# Side-chain swaps in an antibody Fv against a bacterial DUF4286 domain-containing protein

The target was a bacterial DUF4286 domain-containing protein (residues unprefixed): MTAYLIVKSDTSNVNKKEFDDWYQTEHLIEAQEAFRSFSTKRGWIKDTKFHVAIYKFKNISDAEKAISSKNLEILIQKFDLKWDYKVKRTRELLDLAQEI

Starting Fv (heavy chain H: and light chain L:, each numbered sequentially): VH: EVQLLESGGGLVQPGGSLRLSCAASGFTVGDHKMSWVRQAPGKGLEWVSSIRAKGGSTYYADSVKGRFTISRDNSKNTLYLQMNSLRAEDTAVYYCAREPQQVKNKPQDSEVWGQGTTVTVSS VL: QAVLTQPASLSASPGASASLTCTLRSGSDIENIPIYWYQQKPGSPPQYLLRYKFDEDKQQGSGVPSRFSGSKDASANAGILLISGLQSEDEADYYCMIRDLGLSVFGGGTKLTVL

Backbone model:
């Protein structure tokens, strides 16, 4: 069954426009390359400073491989150095149970 | 009309330096991922370096890492490649290219290449 | 590091079809990797032809005829550039390219001869 990696970033302590621009022109593309996701999308939770990136995978096994990979370690290091460790993130795996 | 024009090639001795320029017109160079790609005589394409849009990261092929530096000057709308410690194997035509946008359902901005500038590294 | 392998040459007749392969050799699965294709004629810079990830995520280059199309052969871990209705002006070098964590990797190129 289709699975998703969901990455939520709290941008309260950084410039939201700079974060949005960087994610658009650099980070989302590199993350898709690193994870080999089927597709990738991102957005903002309305009226907040929470950014969400969503990576689609064929199944939960592929999503688990992505989050345990050296490629993720490289992305985390680059992210944290770019933002001076000021952007807290959560990462959650969603194993899709139903689609209508 | 979108155009890229390379310059700065020439004959240089091993160990020498050159700076290549790529003048852009019809678009803002800082809004796009830009690349240098080279082609040695009778050989295929080899990616050299890229710079991402808007203060973005730089990337280098292993063969040039530590010797070449990609940069751009947005006030002159120009991309640069500083090449130091040149070797005979750096002899090639150097192309500058604008990469296509990577947004789904925007067909667009086709990749654009310059005409190339020739670098010859010879004793 | 990713390695893309292309046959050095291929010949086909006018009006026929040619399938140009681009094999990914680095142990990675090509299934979710976009493959970019370029045409280069003698004395000219390369021209972008198309990008293919899968049927729902592909792009034809501006002005590129629809007889150029992309696909993949999963069993061979390869991308394919199909050129149908071959014309004499299709005689050129063809390169594939992929991206890997900000880096770009070209295949060695295939010289297509139309006889």
């Amino acid at each position: 069954m289709t699975a998703y990696l969901i990455v939520k970033s709290d941008t309260s302590n950084v410039n939201k426009k700079e974060f949005d621009d960087w994610y658009q022109t650099e980070h989302l593309i590199e993350a898709q390359e690193a994870f080999r996701s089927f597709s990738t999308k991102r957005g903002w939770i309305k009226d907040t400073k929470f950014h969400v990136a969503i990576y689609k995978f064929k199944n939960i096994s592929d999503a688990e491989k992505a989050i345990s990979s050296k490629n993720l370690e490289i992305l985390i290091q680059k992210f944290d150095l770019k933002w001076d460790y000021k952007v807290k993130r959560t990462r959650e795996l969603l194993d899709l149970a139903q689609e209508i | 009309e979108v155009q890229l024009l390379e310059s700065g090639g020439g004959l240089v001795q091993p160990g020498g330096s050159l700076r290549l320029s790529c003048a852009a017109s019809g678009f803002t160079v800082g809004d796009h991922k830009m690349s240098w790609v080279r082609q040695a005589p009778g050989k295929g394409l080899e990616w050299v370096s890229s710079i991402r849009a808007k203060g973005g990261s730089t990337y280098y092929a292993d063969s040039v890492k530590g010797r070449f530096t990609i940069s751009r000057d947005n006030s002159k709308n120009t991309l640069y490649l500083q090449m130091n410690s040149l070797r005979a194997e750096d002899t090639a035509v150097y192309y500058c290219a604008r990469e296509p946008q990577q947004v789904k359902n925007k067909p667009q901005d086709s990749e654009v290449w310059g005409q190339g500038t020739t670098v010859t590294v010879s004793s | 590091q990713a390695v893309l392998t292309q046959p050095a040459s291929l010949s086909a007749s006018p009006g026929a079809s040619a399938s140009l392969t681009c094999t990914l050799r680095s142990g990675s699965d090509i299934e979710n990797i976009p493959i970019y294709w370029y045409q280069q004629k003698p004395g000219s810079p390369p021209q972008y032809l198309l990008r293919y990830k899968f049927d729902e995520d592909k792009q034809q280059g501006s002005g590129v005829p629809s007889r150029f199309s992309g696909s993949k052969d999963a069993s061979a871990n390869a991308g394919i550039l199909l050129i149908s209705g071959l014309q004499s002006e299709d005689e050129a070098d063809y390169y594939c390219m992929i991206r890997d964590l900000g880096l770009s990797v070209f295949g060695g190129g295939t010289k297509l001869t139309v006889l």

All structures and binding effects described here were computed, and none was measured.

(1) The first variant combined R to N at position H:52, D to S at L:29 and L to E at L:101. H:R52 had lain against E26 and formed a salt bridge with E30, L:D29 had grazed R36, and L:L101 had touched A34 while its backbone hydrogen-bonded to E33. Computed binding went down, so the starting design remained the reference. H:N52 hydrogen-bonded to E26 and E30, L:S29 made no stable contact, and L:E101 kept the leucine's contacts. The lost salt bridge or the added negative charge beside E33 may have been responsible.

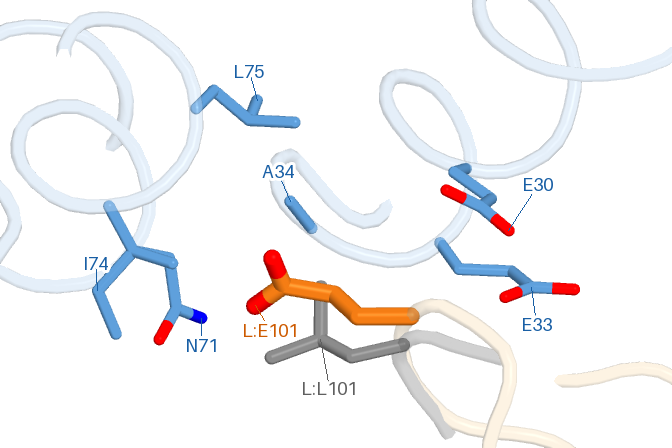
L to E at L:101 near E30, E33 and A34, with the old side chain gray, the new one orange and target residues blue. Each close-up shows one of several predicted models, with close polar atoms joined by dashes; the text follows the consensus of the predictions, so the two can differ.

(2) The swaps were Q to L at position H:102, N to V at L:32 and L to Y at L:101. H:Q102 had brushed I29, L:N32 had rested on R36 and S37 with a hydrogen bond to the R36 backbone, and L:L101 had contacted E33 and A34. The predicted loss was large. No reliable complex emerged, leaving the cause open.

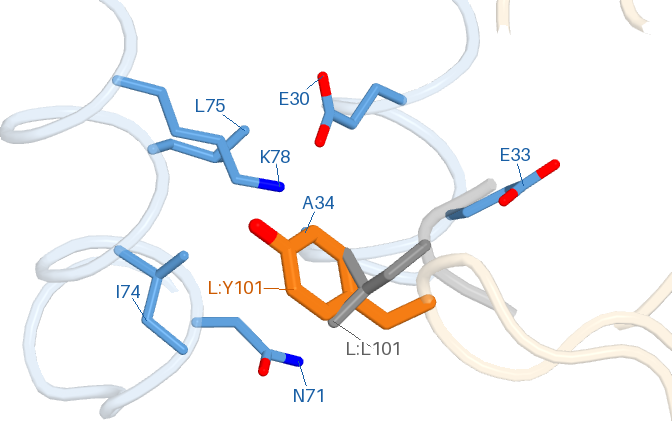
L to Y at L:101, with E33, A34, N71 and L75.

(3) This variant carried G to R at position H:56, S to D at H:57 and F to M at L:54. H:G56 had only just reached E26, H:S57 had hydrogen-bonded to E26 and K78, and L:F54 had lain against F38. The set was computed to be strongly unfavorable. Its contacts could not be established, but an aspartate at H:57 would plausibly repel E26.

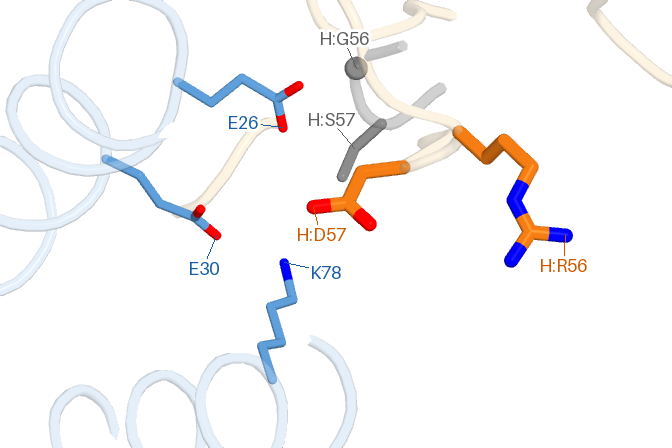
S to D at H:57 and G to R at H:56, beside E26, E30 and K78.

(4) A to S at position H:53 was joined by Q to Y at H:102 and N to Y at L:32. H:A53 had contacted T25, H:Q102 had grazed I29, and L:N32 had met R36 and S37. Computed binding went down sharply. The Fv had no dependable placement, perhaps because two new aromatic rings were hard to accommodate.

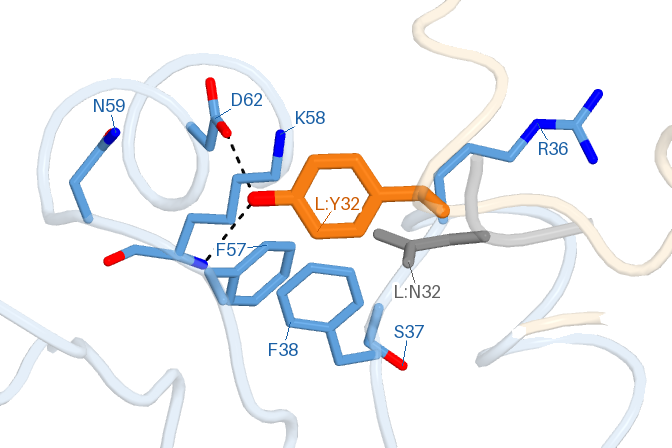
N to Y at L:32, with R36, S37, F38 and K58.

(5) The next swaps were Y to R at position H:59, Q to W at H:102 and I to E at L:33. H:Y59 had hydrogen-bonded to E30 and K78, H:Q102 had skimmed I29, and L:I33 had leaned on R36. Together they were predicted to be very harmful. The geometry was uncertain, although a tyrosine hydroxyl can partner both an acid and a lysine, whereas arginine might repel K78.

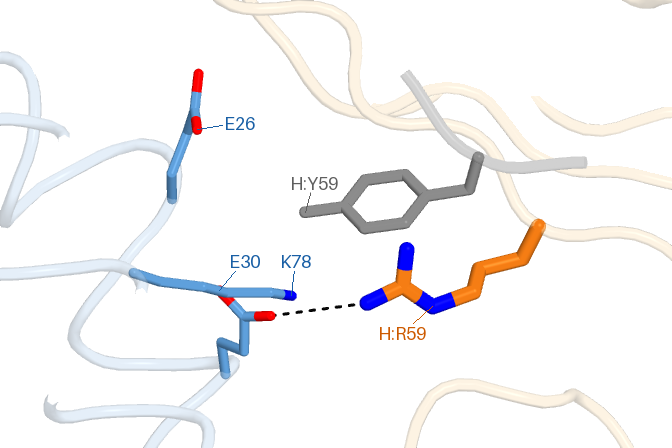
Y to R at H:59, near E26, E30 and K78.

(6) This variant changed R to S at position H:52, Y to F at H:59 and D to S at L:100. H:R52 had paired with E30, H:Y59 had bonded to E30 and K78, and L:D100 had marginal contact with E33. A large predicted loss followed. No trustworthy structure was obtained, but removing two polar partners of E30 at once was a likely contributor.

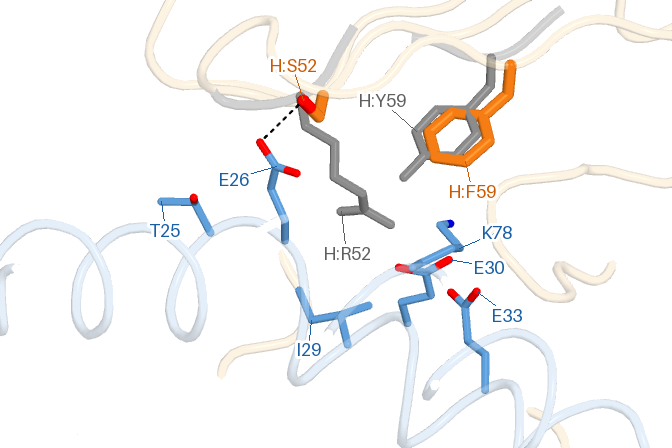
R to S at H:52 and Y to F at H:59, with E26, E30 and K78.

(7) S to A at position H:57 came with Y to W at H:59 and G to A at L:102. H:S57 and H:Y59 had hydrogen-bonded to E26 and E30 respectively, and both to K78, while the L:G102 backbone had bonded to E33. Computed binding went far down. The arrangement was unresolved, possibly reflecting the loss of both hydroxyl groups.

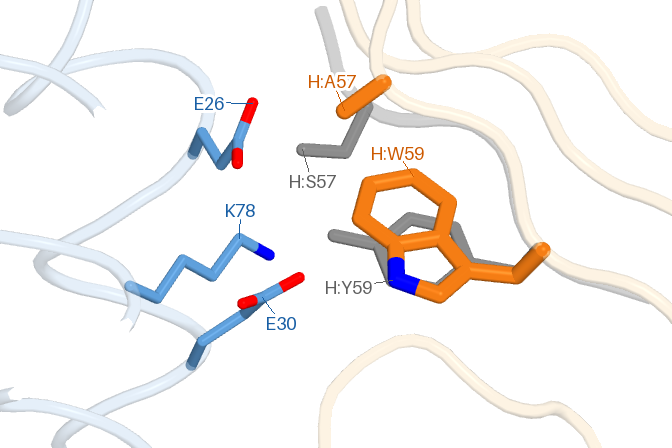
Y to W at H:59 and S to A at H:57, overlaid on the reference pose near E26, E30 and K78.

(8) The swaps were A to P at position H:53, S to T at H:57 and N to G at L:32. H:A53 had touched T25, H:S57 had bonded to E26 and K78, and L:N32 had met R36 and S37. The combination was computed to be highly unfavorable. It gave no credible binding mode, and the proline and glycine may have altered the shapes of their loops.

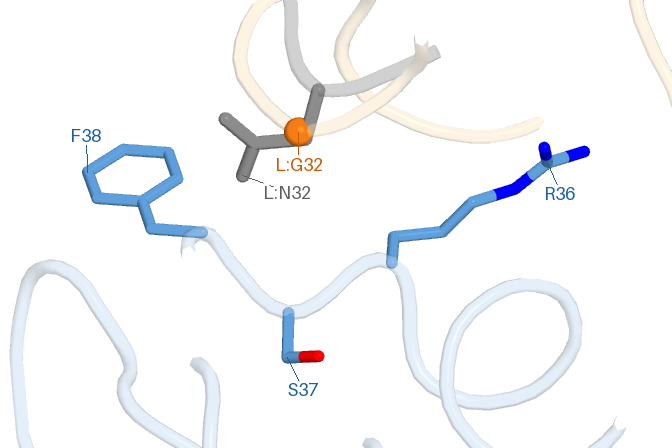
N to G at L:32, beside R36, S37 and F38.

(9) The light chain received S to D at position L:28, R to Y at L:99 and L to H at L:101. L:S28 had hydrogen-bonded to R36, L:R99 had brushed E33, and L:L101 had contacted E33 and A34. The result was a large predicted loss. New contacts could not be assigned, though histidine may have suited the surface at A34 less well than leucine.

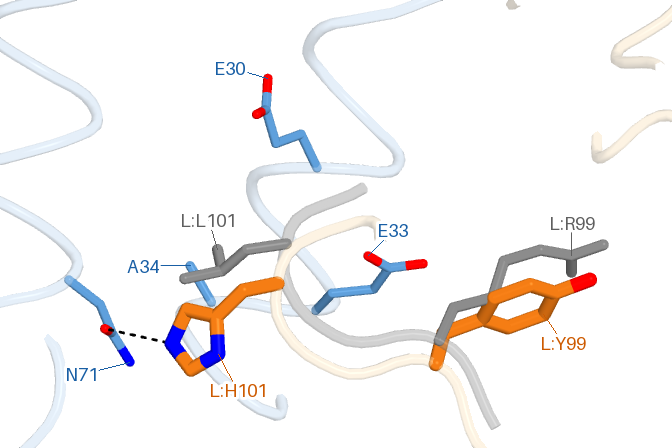
L to H at L:101 and R to Y at L:99, with E30, E33, A34 and N71.

(10) This variant combined R to S at position H:52, A to S at H:53 and N to G at L:32. H:R52 had engaged E26 and E30, H:A53 had touched T25, and L:N32 had met R36 and S37. It was predicted to be strongly harmful. The complex was poorly defined, and serine at H:52 was perhaps too short to reach both glutamates.

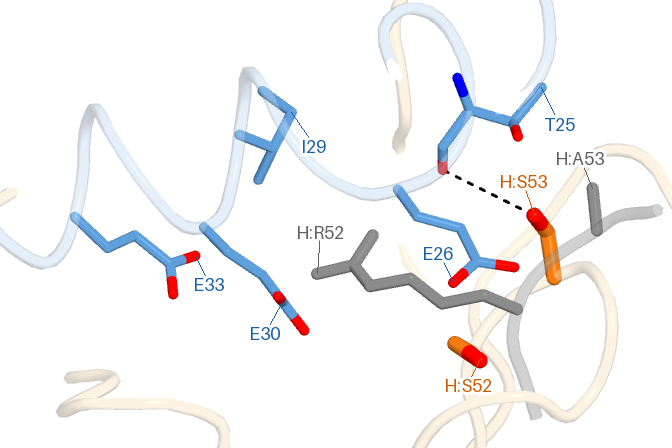
R to S at H:52 and A to S at H:53, near T25, E26 and E30.

(11) The swaps were S to D at position L:28, K to R at L:53 and R to G at L:99. L:S28 had hydrogen-bonded to R36, L:K53 had bonded to the backbone of S37 and F38, and L:R99 had grazed E33. Computed binding went up, and this variant became the reference. L:D28 formed a salt bridge with R36, and L:G99 still only grazed E33. L:R53 lay against Q32 and F38 and hydrogen-bonded to Q32 and the S37 backbone. Elsewhere, H:K54 gained a salt bridge with D21 and L:L101 settled against E33. Better charge matching around R36 and the broader reach of L:R53 may both have helped, although L:D28 had not sufficed in variant 9.

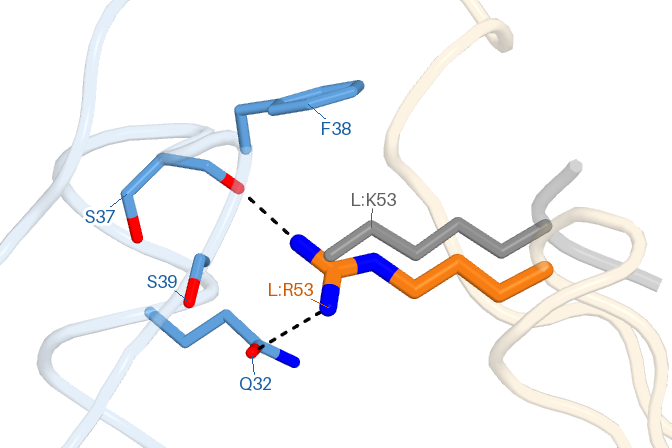
K to R at L:53, with Q32, S37, F38 and S39.

(12) K to D at position H:54 was combined with N to Y at L:32 and P to N at L:34. H:K54 had paired with D21, L:N32 had contacted R36, S37 and F38, and L:P34 had skimmed Q32. Against the new reference, the predicted loss was large. No reliable structure resulted, but reversing the charge opposite D21 was a plausible cause.

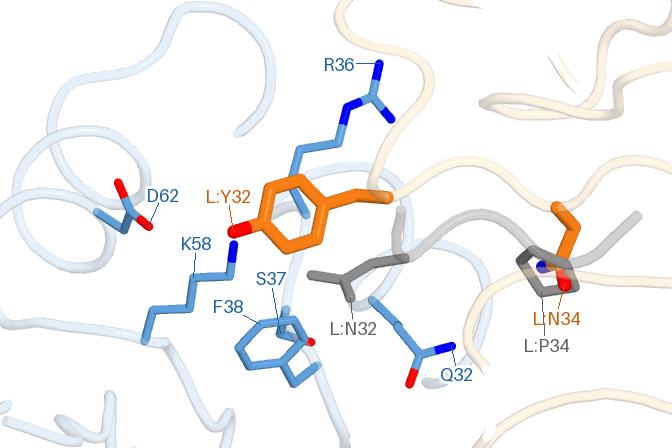
N to Y at L:32 and P to N at L:34, near Q32, R36, S37 and F38.

(13) This variant carried S to H at position H:57, Q to L at H:102 and G to R at L:99. H:S57 had hydrogen-bonded to E26, H:Q102 had rested on I29, and L:G99 had scarcely reached E33. Computed binding went down steeply. The placement was uncertain, and the added bulk at H:57 or L:99 may have crowded the interface.

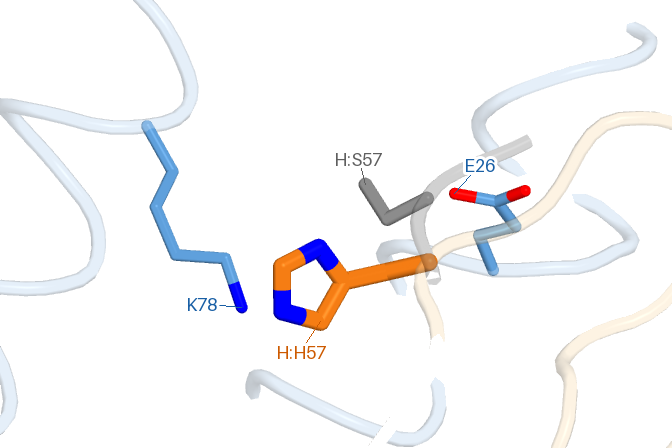
S to H at H:57, beside E26 and K78.

(14) The swaps were V to R at position H:103, N to P at L:32 and D to Q at L:100. H:V103 had touched Q24, L:N32 had lain along R36 to F38 and bonded to the R36 backbone, and L:D100 had brushed E33 and R36. The set was computed to be favorable and was carried forward as the reference. L:P32 sat against R36 and F38 without the hydrogen bond, H:R103 had no persistent contact, and L:Q100 remained marginal. H:Y59 gained packing against E30, L:D29 a salt bridge with K58, and L:G99 a backbone hydrogen bond to R36. L:R53 lost its packing against Q32, as did L:L101 against E33. Proline may have stiffened its loop in a useful shape, and glutamine may have eased repulsion from E33, but neither effect was isolated.

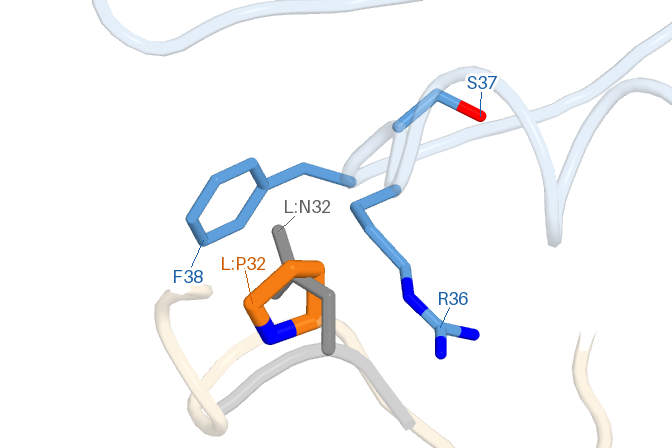
N to P at L:32, with R36, S37 and F38.

(15) The light chain received R to T at position L:53, I to V at L:98 and G to E at L:102. L:R53 had hydrogen-bonded to Q32 and the backbone of S37 and F38, L:I98 had grazed R36, and the L:G102 backbone had bonded to E33. These swaps were predicted to be very harmful. Although the contacts were unresolved, threonine probably lacked the arginine's reach, and glutamate may have repelled E33.

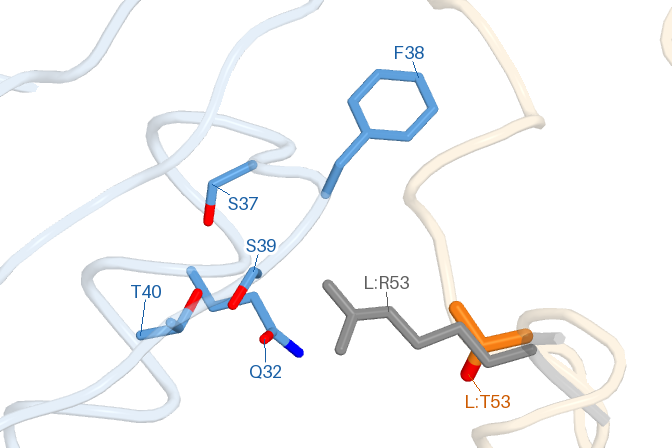
R to T at L:53, overlaid on the reference pose near Q32, S37 and F38.

(16) R to S at position H:52 came with P to G at L:32 and G to R at L:99. H:R52 had engaged E26 and E30, L:P32 had touched R36 and F38, and the L:G99 backbone had bonded to R36. A large predicted loss resulted. No dependable complex was found, and a short side chain at H:52, a looser loop or a positive charge near R36 could each have contributed.

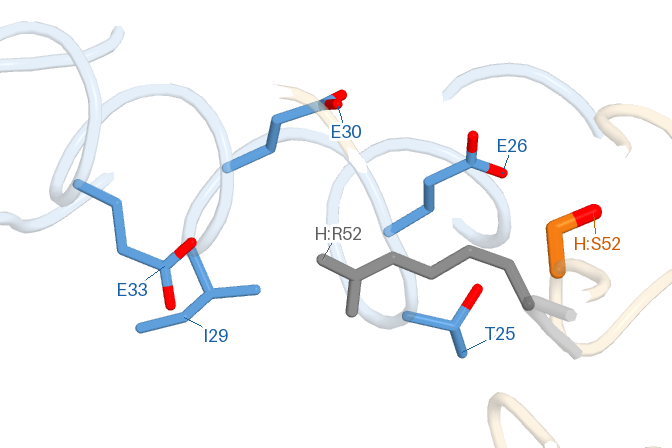
R to S at H:52, with E26, I29 and E30.

(17) This variant combined R to N at position H:52, K to V at H:106 and D to S at L:29. H:R52 had lain against E26 and formed a salt bridge with E30, H:K106 had no stable contact, and L:D29 had paired with K58. Computed binding went up, making this the reference. H:N52 hydrogen-bonded to E26 and E30, H:V106 and L:S29 made no lasting contact, and the L:Q100 backbone gained a hydrogen bond to E33. Neutral hydrogen bonds apparently could stand in for the E30 salt bridge. Variant 1 shared two of these swaps, so its predicted loss may have reflected L:E101, the absence of H:V106 or the earlier sequence background.

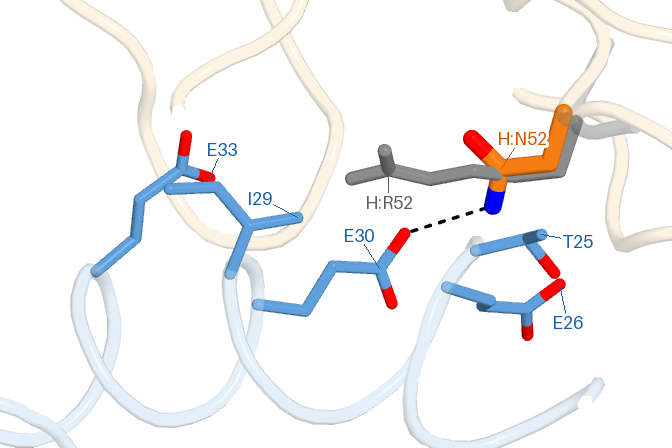
R to N at H:52, with E26, I29 and E30.

(18) The swaps were P to N at position L:34, F to M at L:54 and G to F at L:102. L:P34 had skimmed Q32, L:F54 had rested on F38, and the L:G102 backbone had bonded to E33. The variant was computed to be unfavorable, and the reference stood. L:N34 and L:M54 kept the old contacts, while L:F102 lay against E30, I74 and K78. H:S57 gained a bond to K78 and L:L101 touched E30, but L:R53 lost its bond to Q32, and L:100 to L:102 lost their backbone bonds to E33. The ring probably displaced that loop, costing more than the new packing returned.

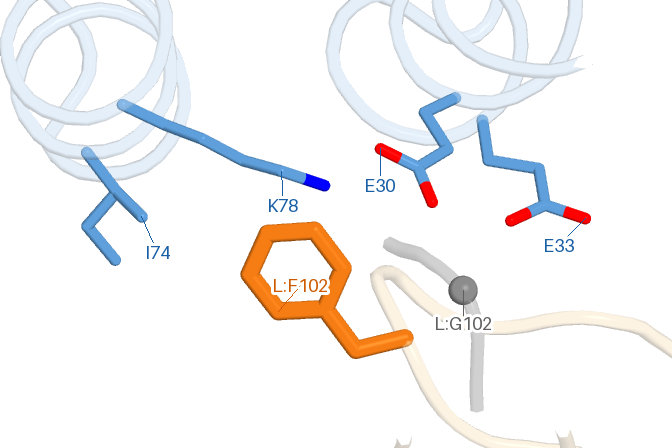
G to F at L:102, with E30, E33, I74 and K78.

Variant 17 was the best overall, with a large predicted gain over the start, and carried the swaps of variants 11, 14 and 17: VH: EVQLLESGGGLVQPGGSLRLSCAASGFTVGDHKMSWVRQAPGKGLEWVSSINAKGGSTYYADSVKGRFTISRDNSKNTLYLQMNSLRAEDTAVYYCAREPQQRKNVPQDSEVWGQGTTVTVSS VL: QAVLTQPASLSASPGASASLTCTLRSGDSIEPIPIYWYQQKPGSPPQYLLRYRFDEDKQQGSGVPSRFSGSKDASANAGILLISGLQSEDEADYYCMIGQLGLSVFGGGTKLTVL

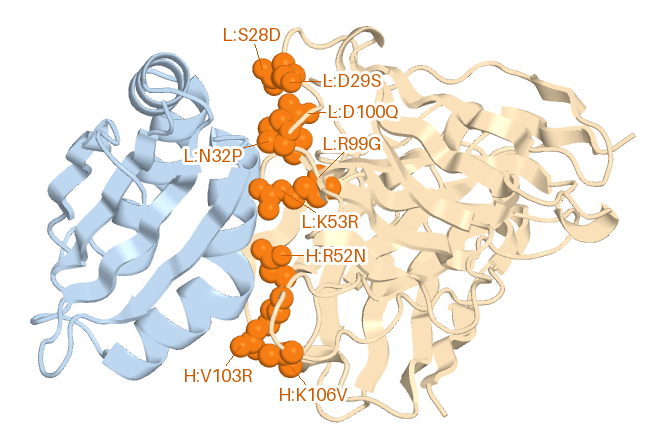
The whole final complex, with the target pale blue, the binder pale orange and side chains that differ from the start as orange spheres.

Because swaps were always made together, the preferences at single positions remained inferences. At the target's acidic helix, the predictions favored neutral hydrogen-bond donors: H:N52 for E26 and E30, the small H:S57 for E26, and H:Y59 for E30 and K78. H:A53, H:Q102 and, in the final model, H:R103 packed against T25, I29 and Q24 respectively. E33 was held by the backbone of L:100 to L:102, with glycine favored at L:102 and a nonpolar leucine at L:101 against A34, N71 and L75.

Around R36 and F38, the predictions favored nonpolar packing from L:P32, L:I33 and L:F54, a glycine at L:99, and a long donor such as L:R53 to reach Q32 and the target backbone. The acidic L:E31 paired with K58. They weighed against combinations that put acids near D21, E26 or E33, shortened H:52 to serine, replaced H:S57, H:Y59 or H:Q102, placed glycine, valine or tyrosine at L:32, or added a side chain at L:102.